The target was bacterial muconolactone Delta-isomerase, with the sequence: MEFLVNIEIALPDGLDPHQVDRLRAAERQRAAELAQAGVLVRLWRVPGRWANWGLWRTRGEPDLQRALTSLPMYQYMSVQIHPLHPHPNDPAQTA

The starting design was a 64-residue minibinder, with the sequence: QEALRRKLERMSPEEVMRALERYHRRHGLDPAIAALTRRMFEAGELSEAGLRKFAYGFFAVDEQ

Folding the sequences together gives this model.
Amino acid sequence: MEFLVNIEIALPDGLDPHQVDRLRAAERQRAAELAQAGVLVRLWRVPGRWANWGLWRTRGEPDLQRALTSLPMYQYMSVQIHPLHPHPNDPAQTA
Amino acid sequence: QEALRRKLERMSPEEVMRALERYHRRHGLDPAIAALTRRMFEAGELSEAGLRKFAYGFFAVDEQ
Repeated sequence: MEFLVNIEIALPDGLDPHQVDRLRAAERQRAAELAQAGVLVRLWRVPGRWANWGLWRTRGEPDLQRALTSLPMYQYMSVQIHPLHPHPNDPAQTA
Repeated sequence: QEALRRKLERMSPEEVMRALERYHRRHGLDPAIAALTRRMFEAGELSEAGLRKFAYGFFAVDEQ
């Protein structure tokens, strides 16, 4: 099952820059693990914001929530989940 | 949902971290995930509210 997920990140004031660098590095590693597992399929940056849209693939929303919660920066995320079903006119399906 | 959030607020941080570790074992999740959460909290890189947000994110999935 596929999901479009919007994530926006907002850090509290006063975080140590080295702490932020470590969080970003841990986030990159966890995202790579999810991509290797086929769970995180695509990711796009929203221009001008610390935000992204991602294409996620899991068995259902419970597994998606566990995957999202496993991201080190989850505590600073606002997350919107949009479940999707296959469309018969999807160009990727007809290719 | 509200009841789970209130329960988490009554738990000490150590109780929350142990509950997260048990949750990951029960669900066959990588134990490194909960270990990272504990390391972040002990290093002062995760607040008590942040720790409870992680716990809510996992536990609410199974709320009945």

The site on the target combined two helical stretches, one bearing Gln19, Arg22, Leu23 and Arg30, the other Pro62, Gln65, Arg66, Thr69 and Ser70. A loop containing Pro72, Tyr74, Gln75 and Tyr76 led on to the strand residue Met77. Each variant was made from the running best and compared with it. All structures and effects described here were predicted by computation, and none was checked by experiment.

Swapping Ala32 to Asp in binder helix 3 was predicted to be very harmful. The alanine had made no stable contact with the target, yet the variant could not be placed reliably. The contacts did not explain this, although aspartate, a poor helix former, may have unsettled the binder itself.

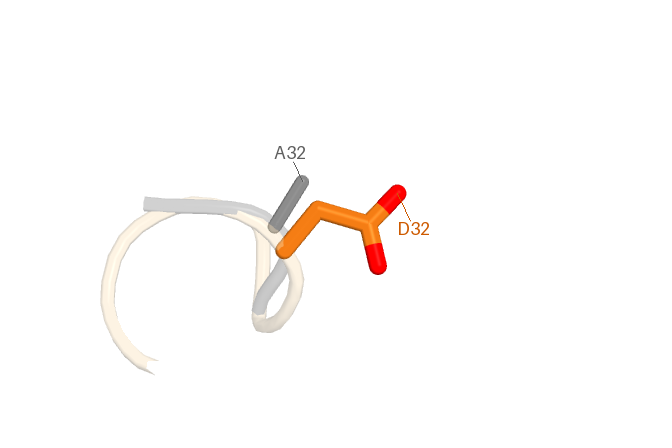
Ala32 to Asp laid onto the earlier pose, with the old side chain gray and the new one orange; target residues, blue in close-ups, are too distant to be drawn here. Only one of the repeated predictions is pictured each time, with dashes for its possible hydrogen bonds; some don't hold up in repeat predictions, and the text doesn't count them.

The modelled interaction got stronger with Glu45 to Asp, in the loop between binder helices 3 and 4. The shorter acid kept the salt bridge to target Arg22 and still lay against Gln19, while its backbone hydrogen bond moved from Gln19 to target Gln75. Binder Gly44 took up a backbone bond to Gln19, and binder Met40 left target Leu23. The loop was probably better seated across the site, and Asp45 was carried forward.

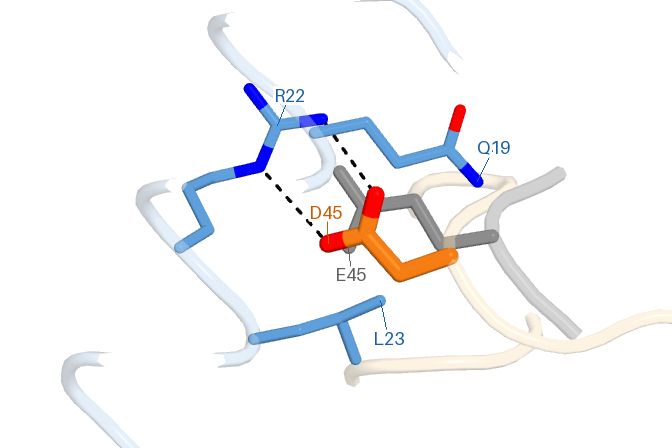
Glu45 to Asp, with target Gln19, Arg22 and Leu23.

Tyr23 to Gln, in binder helix 2, made the modelled interaction much weaker. The tyrosine had hydrogen-bonded to target Arg66, and no dependable arrangement of the complex emerged without it. In this background, glutamine may have lacked the reach or bulk to stand in for the ring.

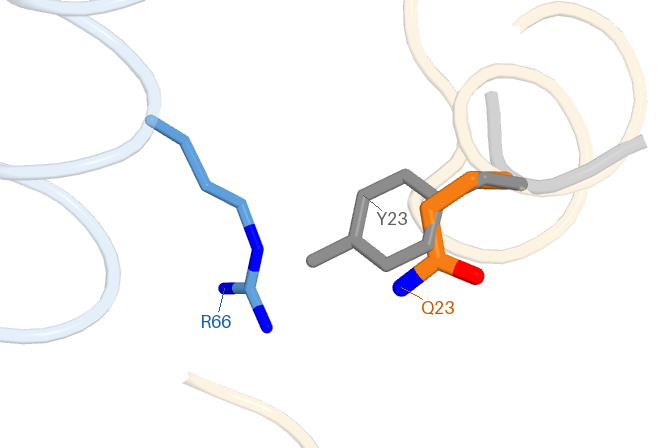
Tyr23 to Gln laid onto the earlier pose, with target Arg66.

In the binder loop, Gly44 to Ser was predicted to be harmful. Both residues made the backbone hydrogen bond to target Gln19, so the contacts offered no explanation. The loop may have favored a backbone conformation that serine adopts less readily.

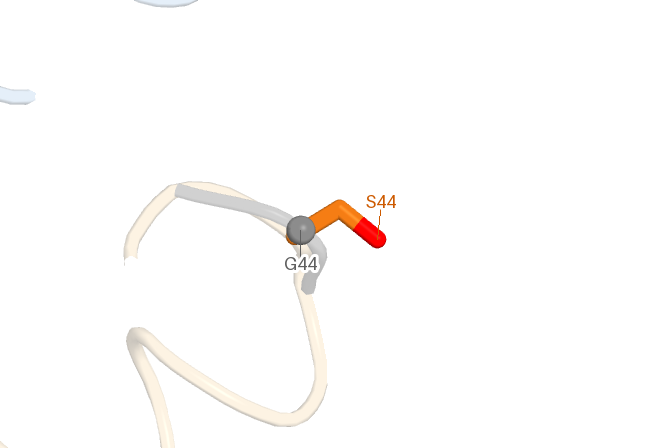
Gly44 to Ser, with no target residue near enough to be drawn.

With Phe54 to Val in binder helix 4, the modelled interaction became much stronger. The ring had rested against target Thr69, Pro72, Tyr74 and Gln75, whereas valine only grazed Thr69 and Tyr74. Binder Ser47 gained a backbone hydrogen bond to target Gln75, and binder Asp45 now met target Gln19 through a hydrogen bond instead of packing. Removing bulk plausibly let the neighboring loop settle onto the target. This variant became the running best.

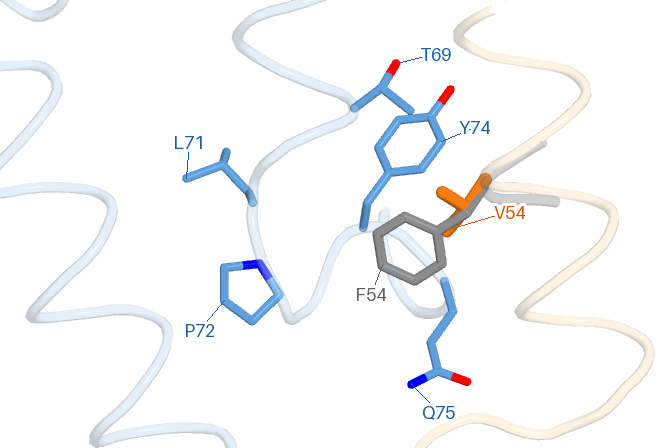
Phe54 to Val, with target Thr69, Leu71, Pro72, Tyr74 and Gln75.

Ile33 to Gln, in binder helix 3, was predicted to be harmless but brought no gain and was not kept. Isoleucine had packed against target Arg30 and Ser70, which glutamine merely brushed, and binder Val61 lost contact with target Arg66. This packing apparently contributed little.

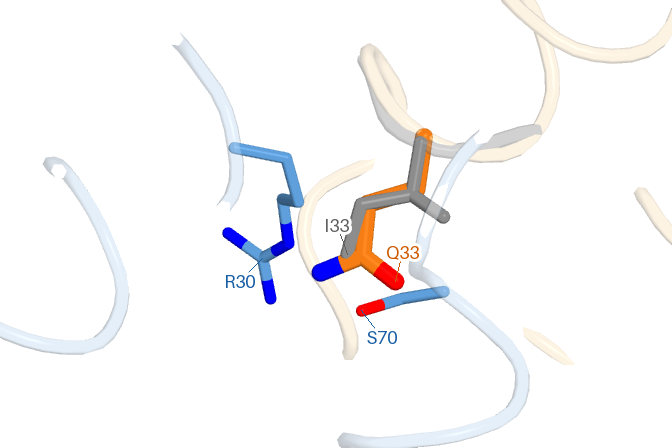
Ile33 to Gln, with target Arg30 and Ser70.

The swap of Leu46 to Lys in the binder loop weakened the modelled interaction. Lysine lay against target Gln75, as leucine had, and added a hydrogen bond to the backbone of target Pro72. The cost of partly burying a charge may have outweighed that extra bond.

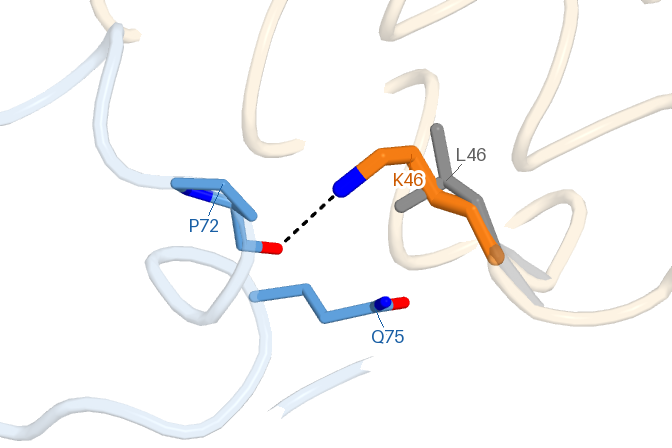
Leu46 to Lys, with target Pro72 and Gln75.

Returning binder Asp45 to Glu was predicted to be strongly harmful. Glutamate kept the salt bridge to target Arg22 and the backbone bond to Gln75, but only packed against Gln19, to which aspartate had hydrogen-bonded. Binder Gly44 also lost its bond to Gln19. Renewed packing of binder Leu36 and Met40, on target Pro72 and Leu23 respectively, did not compensate. Since the charge was unchanged, side-chain length seemed to govern the fit.

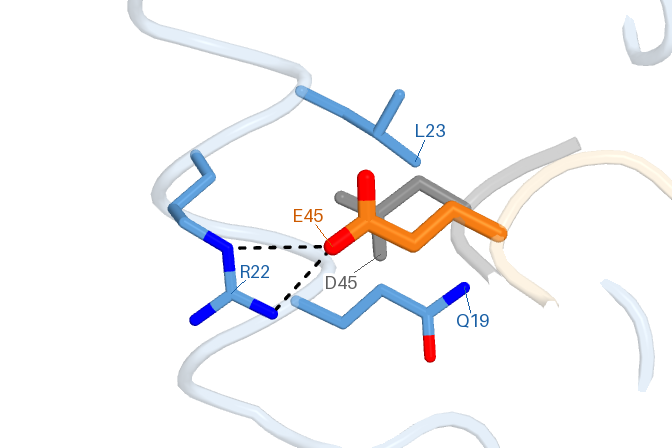
Asp45 to Glu, with target Gln19, Arg22 and Leu23.

The modelled interaction got weaker on swapping Val61 to Asp in binder helix 4. Aspartate retained valine's contacts with target Pro62 and Gln65 but not Arg66, and binder Asp62 lost its salt bridge to that arginine. A second acid thus appeared to disturb the existing charge pair.

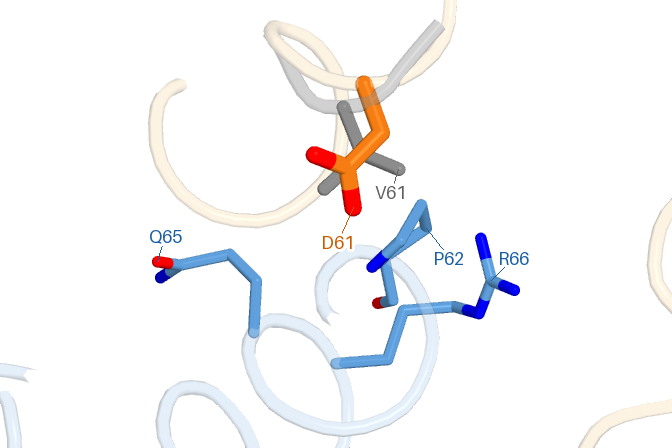
Val61 to Asp, with target Pro62, Gln65 and Arg66.

A variant combining Tyr23 to Gln with Gly44 to Asn left the modelled interaction about the same and was set aside. Binder Gln23 lacked tyrosine's bond to target Arg66, while Asn44 preserved the backbone bond to target Gln19. Binder His27 replaced Leu29 against Arg66, and binder Phe58 lost its packing on target Thr69 and Ser70. Why Gln23 was tolerated here remained unclear, since both Asn44 and Val54 distinguished this variant from the earlier one.

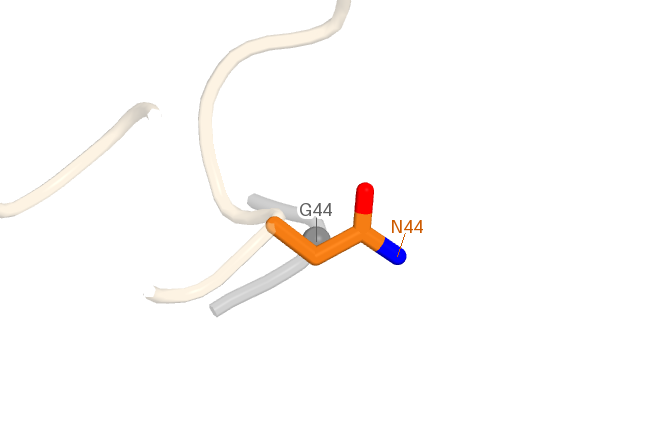
Gly44 to Asn, with no target residue near enough to be drawn.

His27 to Asn, in binder helix 2, was predicted to be neutral, and the running best stood. Histidine had only skimmed target Arg66 and asparagine made no lasting contact, so there was probably little to lose.

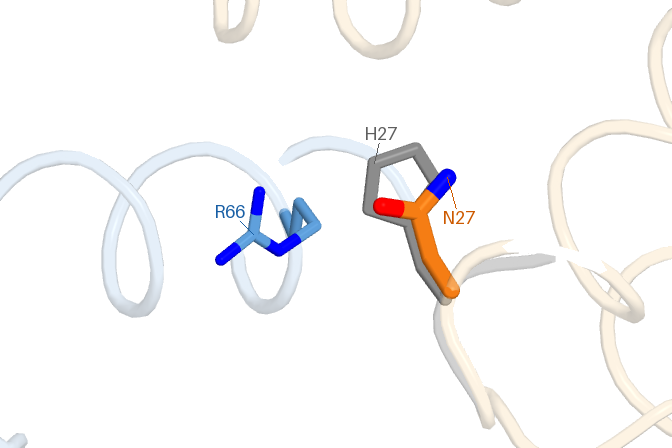
His27 to Asn, with target Arg66.

Swapping Leu36 to Arg in binder helix 3 made no appreciable difference to the modelled interaction, and leucine was retained. It had scarcely reached target Pro72, whereas arginine formed a salt bridge with target Glu33 but also approached the like charge of target Arg30. Attraction and repulsion may have cancelled.

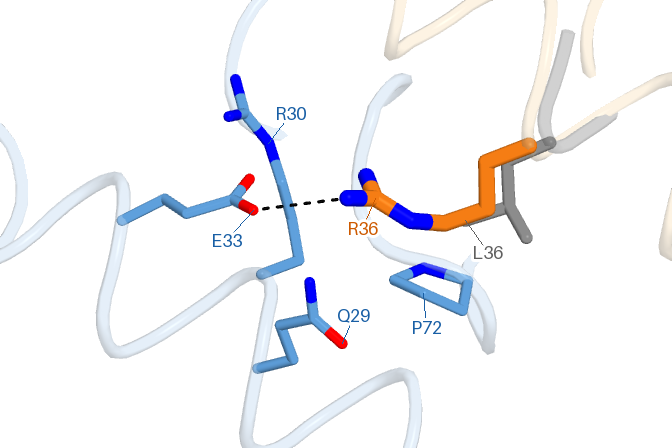
Leu36 to Arg, with target Gln29, Arg30, Glu33 and Pro72.

In binder helix 4, Phe58 to His was predicted to be very harmful. Phenylalanine had covered target Arg66, Thr69 and Ser70. Histidine stayed against Arg66 and Thr69, hydrogen-bonding to the latter, but lost Ser70. Meanwhile binder Tyr23 gained packing on Arg66 and binder Val61 lost it. The smaller, more polar ring probably covered this stretch of helix less well.

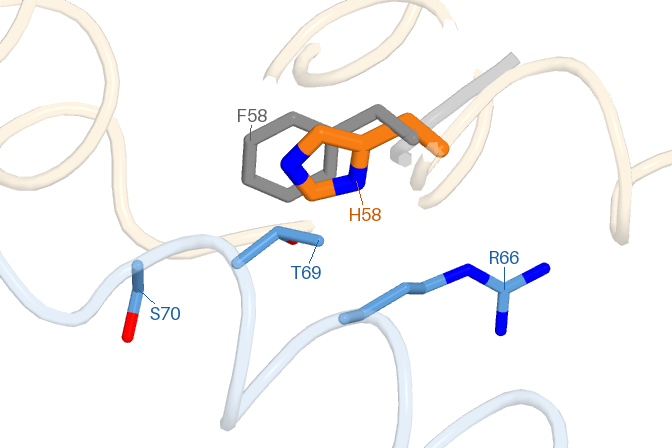
Phe58 to His, with target Arg66, Thr69 and Ser70.

Together, Gln1 to Ser and Phe58 to Tyr were predicted to be helpful, and both entered the running best. Neither residue at binder position 1 engaged the target steadily. Tyr58 kept a large ring against target Arg66 and Thr69 and hydrogen-bonded to the backbone of Ser70, although binder Val61 lost contact with Arg66. The contacts made tyrosine the likelier contributor, but no variant separated the two swaps.

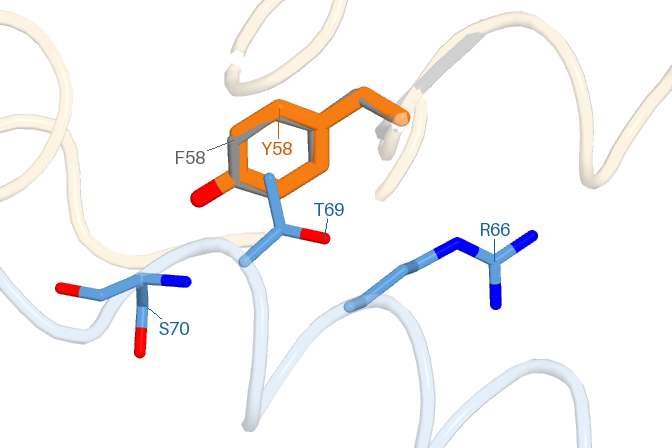
Phe58 to Tyr, with target Arg66, Thr69 and Ser70.

Lys53 to Tyr, in binder helix 4, greatly weakened the modelled interaction. Lysine had lain along target Tyr74 and Gln75 and hydrogen-bonded to the backbone of Tyr74, Gln75 and Met77. With tyrosine, the binder's position became uncertain. A rigid ring presumably could not replace a flexible chain whose amino group can donate to several carbonyls.

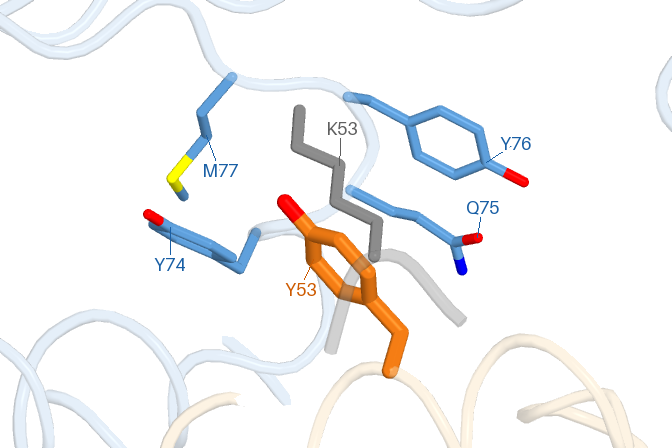
Lys53 to Tyr, with target Tyr74, Gln75, Tyr76 and Met77.

Pairing Leu36 to Tyr with Met40 to Pro in binder helix 3 was predicted to be highly harmful. Tyr36 leaned on target Arg30 and Pro72, making fuller contact than leucine had, but Pro40 gave up methionine's packing on Pro72. Binder Val54 gained packing on target Thr69, and binder Leu29 left target Arg66. Proline may have distorted the helix, though its effect was not isolated.

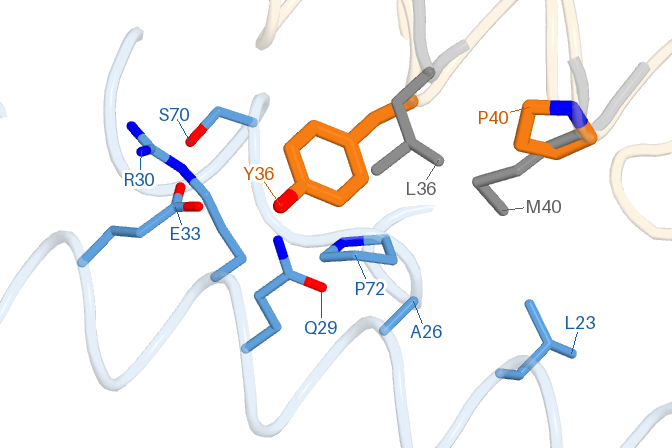
Leu36 to Tyr and Met40 to Pro, with target residues including Leu23, Arg30 and Pro72.

The modelled interaction was far weaker when Tyr58 to His accompanied Asp62 to Tyr in binder helix 4. Histidine packed against and hydrogen-bonded to target Thr69, forfeiting tyrosine's contacts with Arg66 and Ser70. Binder Tyr62 offered target Arg66 a hydrogen bond in place of a salt bridge. The result agreed with the earlier His58 variant, but either swap could have contributed.

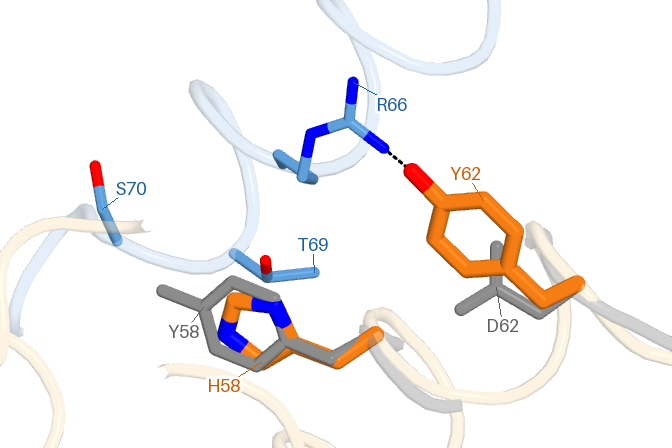
Tyr58 to His and Asp62 to Tyr, with target Arg66, Thr69 and Ser70.

The best design overall carried Gln1 to Ser, Glu45 to Asp, Phe54 to Val and Phe58 to Tyr. Its interface was modelled with confidence, and its predicted interaction was far stronger than that of the starting design. Its sequence was: SEALRRKLERMSPEEVMRALERYHRRHGLDPAIAALTRRMFEAGDLSEAGLRKVAYGYFAVDEQ

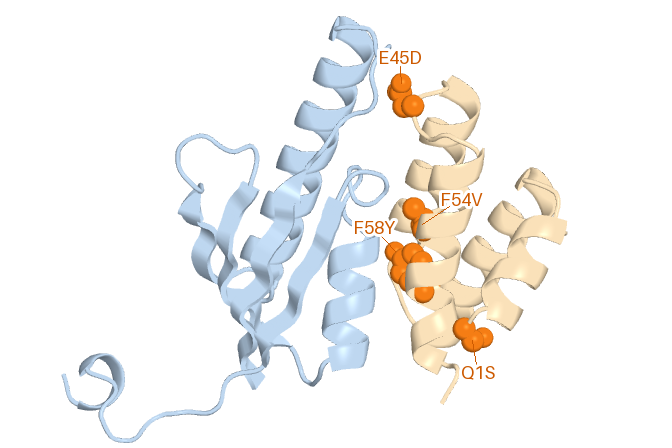
The whole final complex, with the target pale blue, the binder pale orange and side chains that differ from the start as orange spheres.

The predictions favored a binder whose loop at positions 44 to 47 hydrogen-bonded to target Gln19 and Gln75, with glycine at 44, leucine at 46 and the short acid Asp45 paired with target Arg22. In binder helix 4, they favored Lys53 against the backbone of the target loop, a compact valine at 54, and a large aromatic ring at 58, with tyrosine able to bond to the backbone of target Ser70. Nonpolar Val61 suited target Pro62 and Gln65, while binder Tyr23, Leu29 and Asp62 surrounded target Arg66, although the need for Tyr23 depended on context. Binder positions 27, 33 and 36 each tolerated a polar swap. The predictions argued against aspartate at 32 or 61, serine at 44, the longer acid at 45, lysine at 46, aromatic bulk at 53 or 54, histidine at 58 and, less certainly, proline within helix 3.